# Recognizing a strand edge on a bacterial glycosyltransferase

An exposed β-strand offers backbone hydrogen bonds, but water can satisfy these as well as a protein can, so a partner must also complement the surrounding side chains. At this site on a bacterial glycosyltransferase, a 65-residue minibinder faced such a strand, flanked by aromatic rings and charges of both signs. Every structure and binding outcome described here was computed, not measured.

Target sequence: MSQHLSVIICTHNPRRDYLEKVLSSLRVQTLPKDCWELLLIDNASNKPLDSEIDLSWHPHSRQVREDELGLTPARLRGIAEASAETLVFVDDDNVLDPSYLEVALQISKDYPFIGAWGGQILPEFEVPPPEWTKPYWGYLALREVERDQWSNLLNQLDTTPYGAGVCIRKVVAERYAENAKHHPVRSKLGRRGASSGRGDIPLACEDIDMAYTACDLGLCTGLFAALKLTHLIPKNRLTKEYLSRLVKGATYSRIILESLRDRLPTPLDRSLKAKISEFYRLHKMHPHQRQLHKAIRQATVMATQKVLSAQRESFEF

Starting binder: MMREFKQIFFFAENAEGMRELVEAYLESLEPPPNSDERRPAKMIELDSPDPNLRKFLLIIWEPED

In silico complex, binder last:
Amino acid sequence: MSQHLSVIICTHNPRRDYLEKVLSSLRVQTLPKDCWELLLIDNASNKPLDSEIDLSWHPHSRQVREDELGLTPARLRGIAEASAETLVFVDDDNVLDPSYLEVALQISKDYPFIGAWGGQILPEFEVPPPEWTKPYWGYLALREVERDQWSNLLNQLDTTPYGAGVCIRKVVAERYAENAKHHPVRSKLGRRGASSGRGDIPLACEDIDMAYTACDLGLCTGLFAALKLTHLIPKNRLTKEYLSRLVKGATYSRIILESLRDRLPTPLDRSLKAKISEFYRLHKMHPHQRQLHKAIRQATVMATQKVLSAQRESFEF
Amino acid sequence: MMREFKQIFFFAENAEGMRELVEAYLESLEPPPNSDERRPAKMIELDSPDPNLRKFLLIIWEPED
């Protein structure tokens, strides 16, 4: 049986130098082009990408326009358009190692019980990153994988792939898509256009939602050292303002998603002892880290209150 | 809350062989006390001292009582 991949790039007003590096890395993949299709999802770009981007080097490529702005709508469109049994999401700043697609396909054959998998996401910074940013690089989806590992565990990131380069079985992606459209809570999460109804906290974690869906279906998640990509990181993603929004969105969204799988958050300890302990911890941090720490705590409080309020309302029925 | 139950090493020629060994081992255990019949489990591939076999560490958990 021939095994095929659907490679999906979702983009909105891409930085052209980054996208060209991504496409060049796809052009030189060791997996023969007859084994995979390439879908470029143009998410409401100001200039339609089909007039700007030449995909003729790939015999099984096409561009699809999605006018509902947001990473989540774009990914949903990519899932609907994909024809292969394994989908590979490649961001417009993900430069793949030459063997990436070949390794991804081999994993899909060797590990039929893994529904969502990924690997190493290594940085290429446009400017040298400030040292204070290092504890937050996980929020930028940066990750090294020393040993291949997989699990059926929910509500953990040790084996849960990030969205950059993530490989997903079509059945998992389709279940995620159904929930992202129709589930009373999950349909309101993820990066969507302006009207998500979430106040001033940006939403995130559509990739975690999709990966956890593998476990909902009785499959595993996994991380593999041989899957390598380079994440091109522009300088504007290294500011305290950007990182503060990023940690807030990731924290809020993750707490909501995990509560749907029976991890209820514990209300924050507001005792005098806890306040004194936090004061001393904050005093020892870099000022920008203190700001990010406070953003994380704010998001934690808001998500916890949201979950616990919803729990009380459900009990009334 | 989950507590670690067992750590077991397996040697297999490939991923399929590893899966078969792990499934057989898990089926030999009593079901966990929860309604979910599958045990929470994680697998890590380790460096193998035998070039012809791959080495895997299986970790399994039980819910706390």

In the starting model, the binder's second strand ran alongside the target, with Ala41, Met43 and Glu45 making backbone hydrogen bonds to target Asn152, Trp150 and Asp148, respectively. The binder's first helix rested against target Asp110, Tyr111 and Phe113. Each mutant was made from, and compared with, the best design so far, called the working design.

## Arg19→Lys and Pro40→Glu

The mutant combining Arg19→Lys and Pro40→Glu was far less likely to bind, by the model. Arg19, in the binder's first helix, had lain against target Phe113, while Pro40, in a loop, had only grazed target Asn152 and Leu153. The mutant could not be placed reliably on the target and was dropped. Losing proline may have loosened the approach to the pairing strand, but the effects of the two mutations could not be separated.

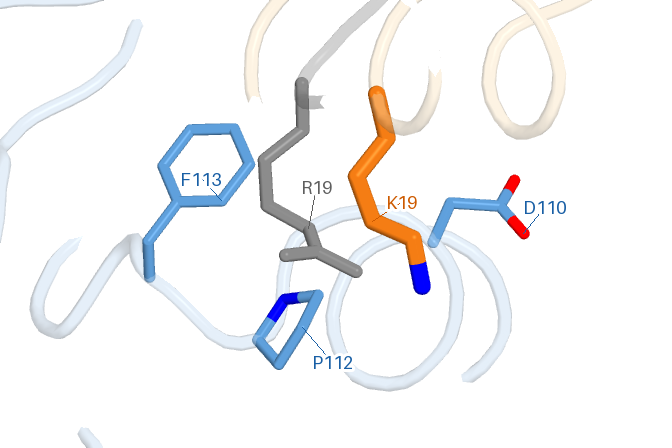
Arg19→Lys, with the old side chain in gray, the new one in orange, and target Asp110, Pro112 and Phe113 in blue. In every panel, a dashed line is a polar contact in that particular model; the text follows the consensus of the predictions, so the two can differ.

## Arg19→His

Arg19→His was predicted to stabilize the complex and entered the working design. Histidine kept the contact with target Phe113, and its compact ring may have suited that aromatic surface better than a long, charged chain. Elsewhere, binder Glu16 and Lys42 gained packing against target Pro112 and Gln149, while binder Ala15 and Met18 lost theirs against target Asp110 and Trp150.

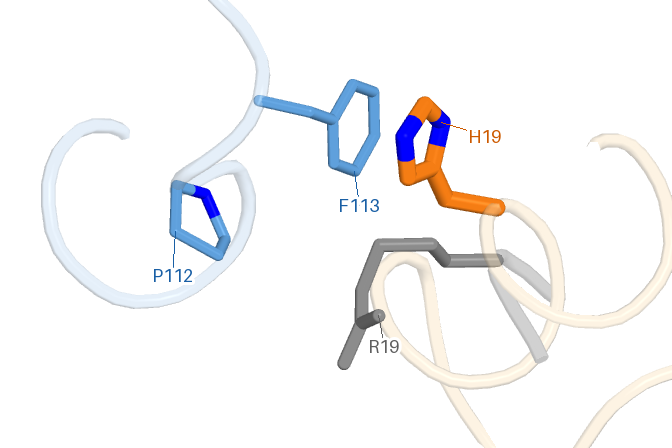
Arg19→His beside target Pro112 and Phe113.

## Glu16→Ala

With Glu16→Ala, the modelled interaction became stronger, and the mutation was kept. The glutamate, in the first helix, had touched target Pro112; alanine made no lasting contact, although binder Arg38 settled against target Gly218. Alanine favors helices, and removing a negative charge near target Asp110 may also have helped.

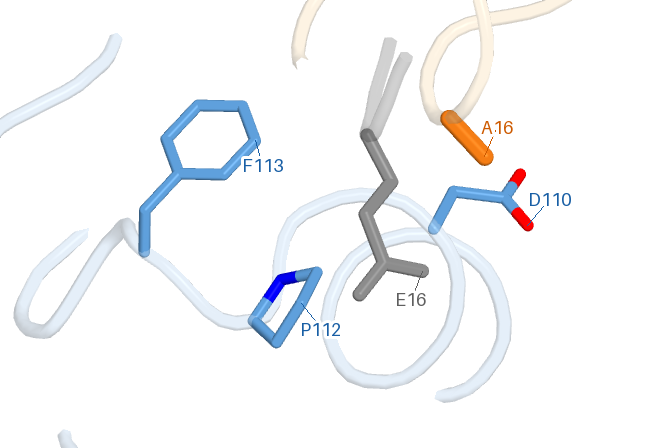
Glu16→Ala with target Asp110, Pro112 and Phe113.

## Ile44→Tyr and Leu46→Gln

Together, Ile44→Tyr and Leu46→Gln were far inferior by the score and were discarded. Ile44, on the binder's second strand, and Leu46, in the following loop, had both leaned on target Arg147. No dependable arrangement emerged for the mutant. Aliphatic groups can cover the hydrocarbon stem of arginine, and the bulky ring, the polar amide or both may have spoiled that fit.

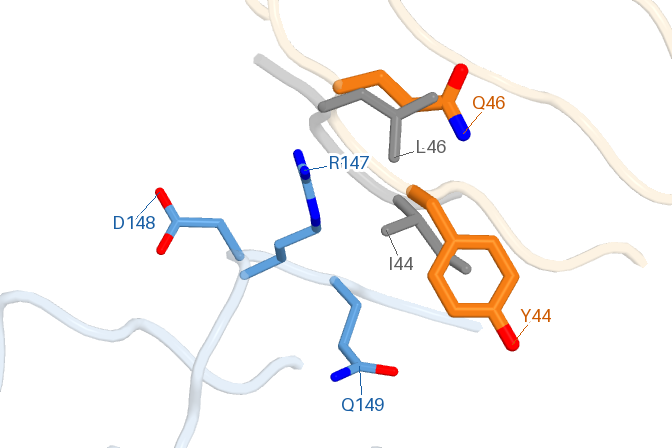
Ile44→Tyr and Leu46→Gln with target Arg147, Asp148 and Gln149.

## Tyr25→Phe

Tyr25→Phe was predicted to destabilize the complex greatly, so the working design stayed as it was. The mutation removed only a hydroxyl from the first helix. Neither ring was in steady contact with the target, and the contacts did not explain the result.

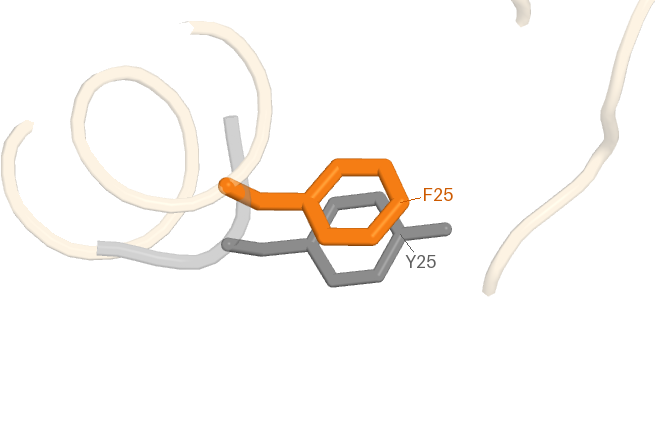
Tyr25→Phe, with no target residue near enough to be drawn.

## Arg54→Lys

The modelled interaction became much weaker with Arg54→Lys, and arginine was retained. From the binder's third strand, Arg54 had hydrogen-bonded to target Tyr111, whereas lysine found no consistent partner. Binder Pro40 also met target Leu153, and binder Arg38 lost its packing against target Gly218. Since the charge was conserved, the reach and geometry of the guanidinium group probably mattered.

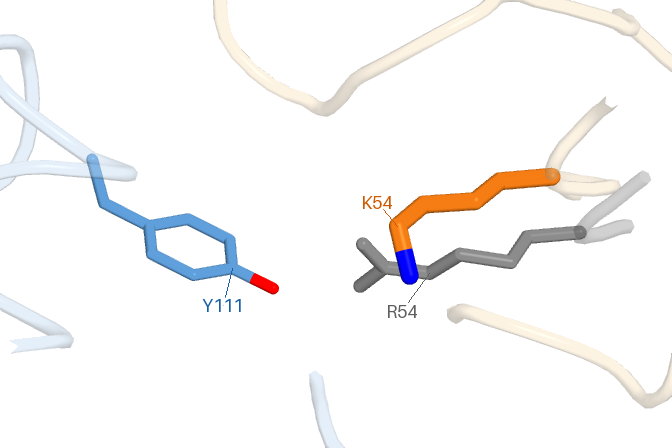
Arg54→Lys beside target Tyr111.

## Leu46→Asn

Leu46→Asn left the predicted stability essentially unchanged and was not adopted. Asparagine only brushed target Arg147, against which leucine had packed, while binder Ile44 gained contact with target Gln149. This tolerance of an amide hinted that Ile44→Tyr had been the more damaging half of the earlier pair, although it was never tested alone.

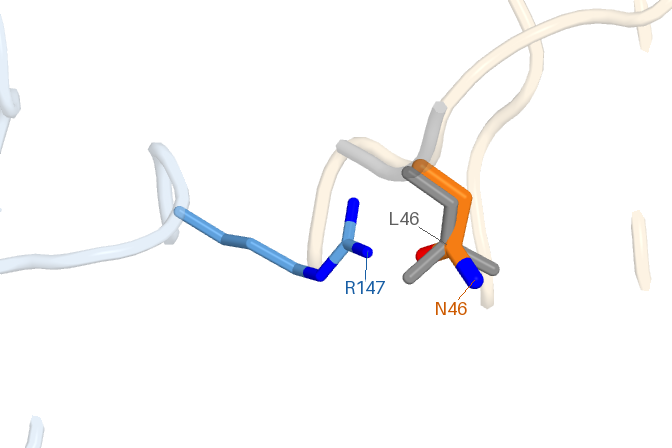
Leu46→Asn beside target Arg147.

## Arg54→Glu

By the model, the Arg54→Glu mutant was far less likely to bind, and it was set aside. It lacked the guanidinium that had bonded to target Tyr111 and had no credible placement. As with lysine, the result suggested a specific need for arginine here.

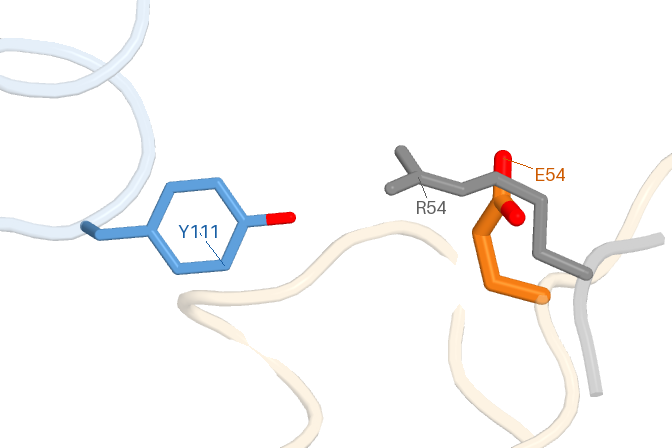
Arg54→Glu beside target Tyr111.

## Arg39→Ala

Arg39→Ala proved far inferior by the score and was rejected. This binder loop residue had hydrogen-bonded to target Asn152 through its backbone, which alanine also possesses, yet the mutant's position on the target became uncertain. The contact alone did not account for the loss; the side chain may have influenced loop shape or overall charge.

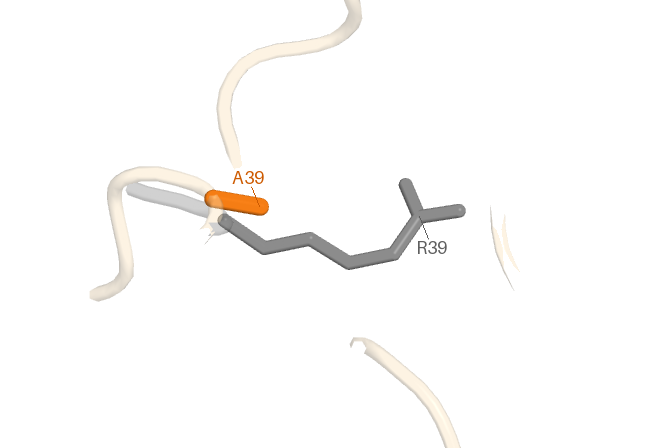
Arg39→Ala, with no target residue close enough to appear.

## Met43→Gln

Met43→Gln greatly weakened the modelled interaction and was not kept. On the second strand, glutamine preserved methionine's backbone bond and packing with target Trp150 and added a hydrogen bond to it. Nearby contacts shifted both ways: among them, binder Ala41 gained a bond to target Ser151, while binder Lys42 lost packing against target Gln149. The added bonds probably could not repay the cost of stripping water from an amide beside the indole ring.

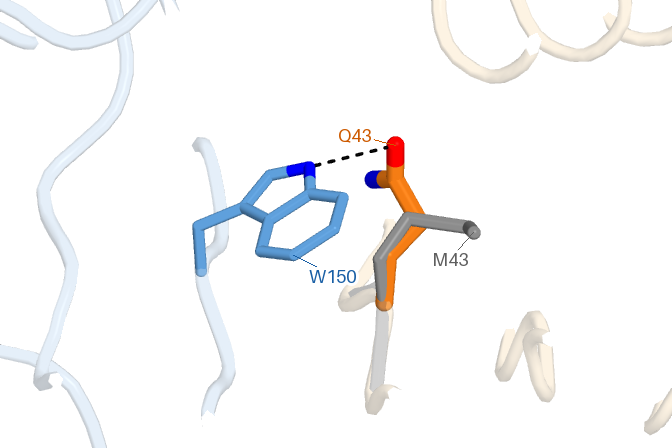
Met43→Gln beside target Trp150.

## Arg39→Asn

Arg39→Asn was predicted to destabilize the complex, though less severely than alanine had, and arginine stayed. The backbone bond to target Asn152 persisted, again suggesting that the arginine side chain contributed indirectly.

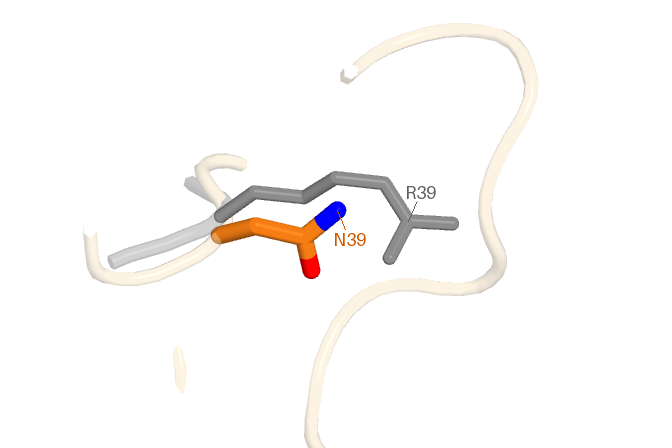
Arg39→Asn, with no target residue within drawing range.

## Met18→Gln and Tyr25→Phe

The mutant carrying Met18→Gln and Tyr25→Phe was more likely to bind, by the model, and became the working design. Met18 had touched target Trp150, though not in every earlier model; Gln18 instead lay against target Asp110 and hydrogen-bonded to its backbone. Phe25, unlike the tyrosine before it, nestled among target Phe113, Trp150 and Cys220.

The rest of the helix engaged differently too. Binder Leu21 met target Trp150, and binder Val22 and Leu26 met target Phe113. Binder Ala15, His19 and Lys42 gave up packing against target Tyr111, Phe113 and Gln149, respectively.

Because Tyr25→Phe alone had fared badly, Gln18 may have anchored the helix in a position where a hydroxyl-free ring could be buried. Met18→Gln was never tested alone, so its separate contribution remained unknown.

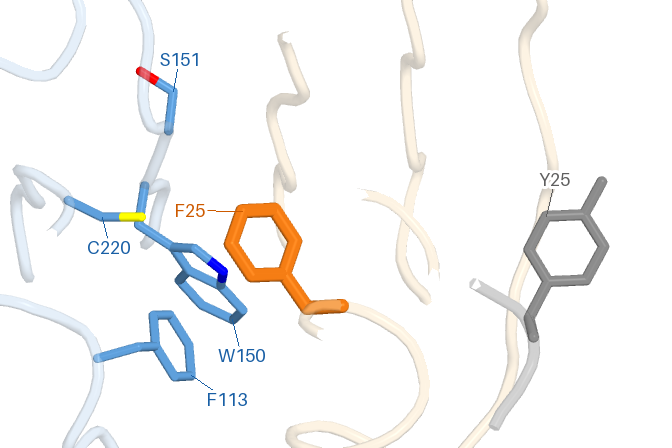
Tyr25→Phe, with the old binder laid onto the new pose, near target Phe113, Trp150, Ser151 and Cys220.

## Met43→Asn

By the score, Met43→Asn was far inferior, and methionine remained. Where Met43 had paired with and covered target Trp150, the mutant yielded no trustworthy complex. Both amides tried here thus pointed to a preference for a nonpolar side chain.

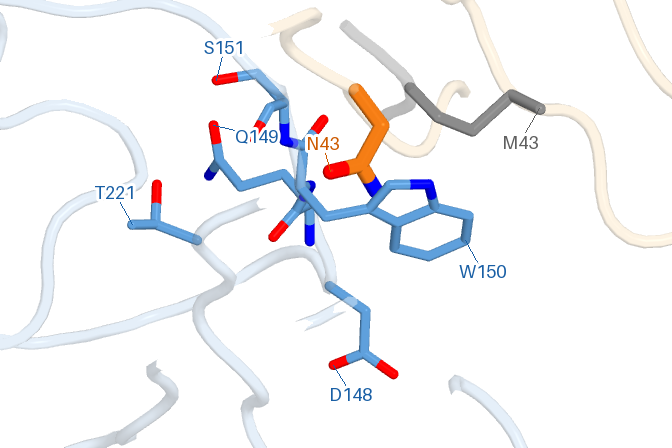
Met43→Asn, laid onto the earlier design's pose, with target Asp148, Gln149, Trp150, Ser151 and Thr221.

## Gln7→Phe

Gln7→Phe strengthened the modelled interaction and was carried forward. Neither residue, on the binder's first strand, made persistent contact with the target, but binder Val22 gained packing against target Pro112. The benefit was presumably indirect, perhaps through better support of the helix within the binder's own fold.

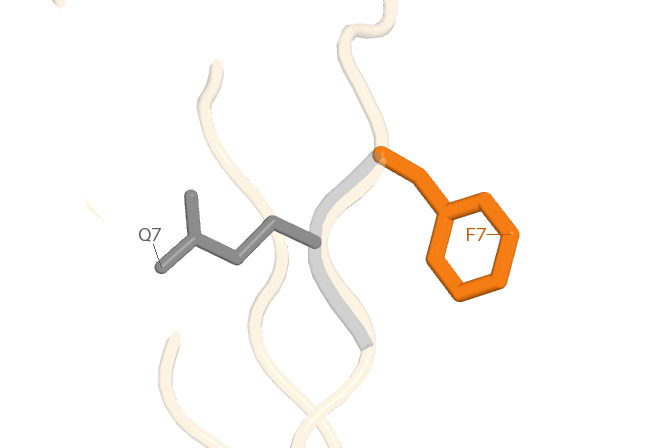
Gln7→Phe, with no target residue near enough to be shown.

## The resulting design and what the site favored

The best design carried Gln7→Phe, Glu16→Ala, Met18→Gln, Arg19→His and Tyr25→Phe. It was far superior to the start by the score, and its interface was predicted with confidence.

Final binder: MMREFKFIFFFAENAAGQHELVEAFLESLEPPPNSDERRPAKMIELDSPDPNLRKFLLIIWEPED

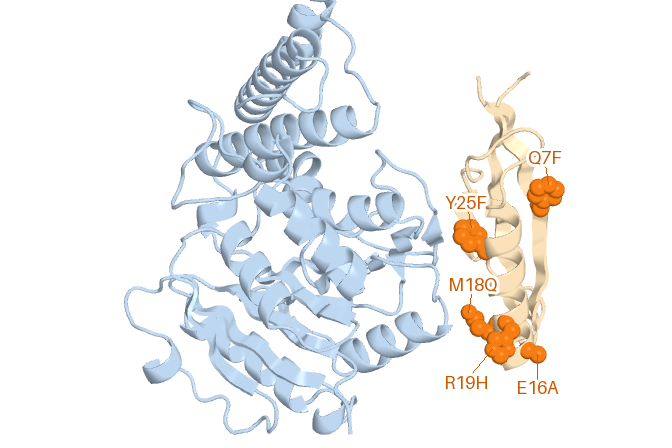
The whole final complex, with the target in pale blue, the binder in pale orange and the side chains that differ from the start as orange spheres.

The predictions favored a binder that joined backbone pairing to nonpolar cover. Binder Ala41, Met43 and Glu45 supplied the pairing, while Leu21, Val22, Phe25, Leu26, Met43 and Phe56 covered the patch around target Phe113 and Trp150. At the rim, binder Gln18 bonded to the backbone of target Asp110, and binder Arg54 to target Tyr111. Binder Lys42 and Asp47 formed salt bridges with target Asp158 and Arg147, although neither was tested by mutation.

Within the binder, the models preferred methionine to an amide at position 43, arginine at 39 and 54, alanine at 16 and phenylalanine at 7, and they tolerated asparagine at 46. They argued against introducing Phe25 without Gln18, and against the paired mutations at 19 and 40 or at 44 and 46. They also disfavored making the residue paired with target Trp150 polar, even when that added a hydrogen bond.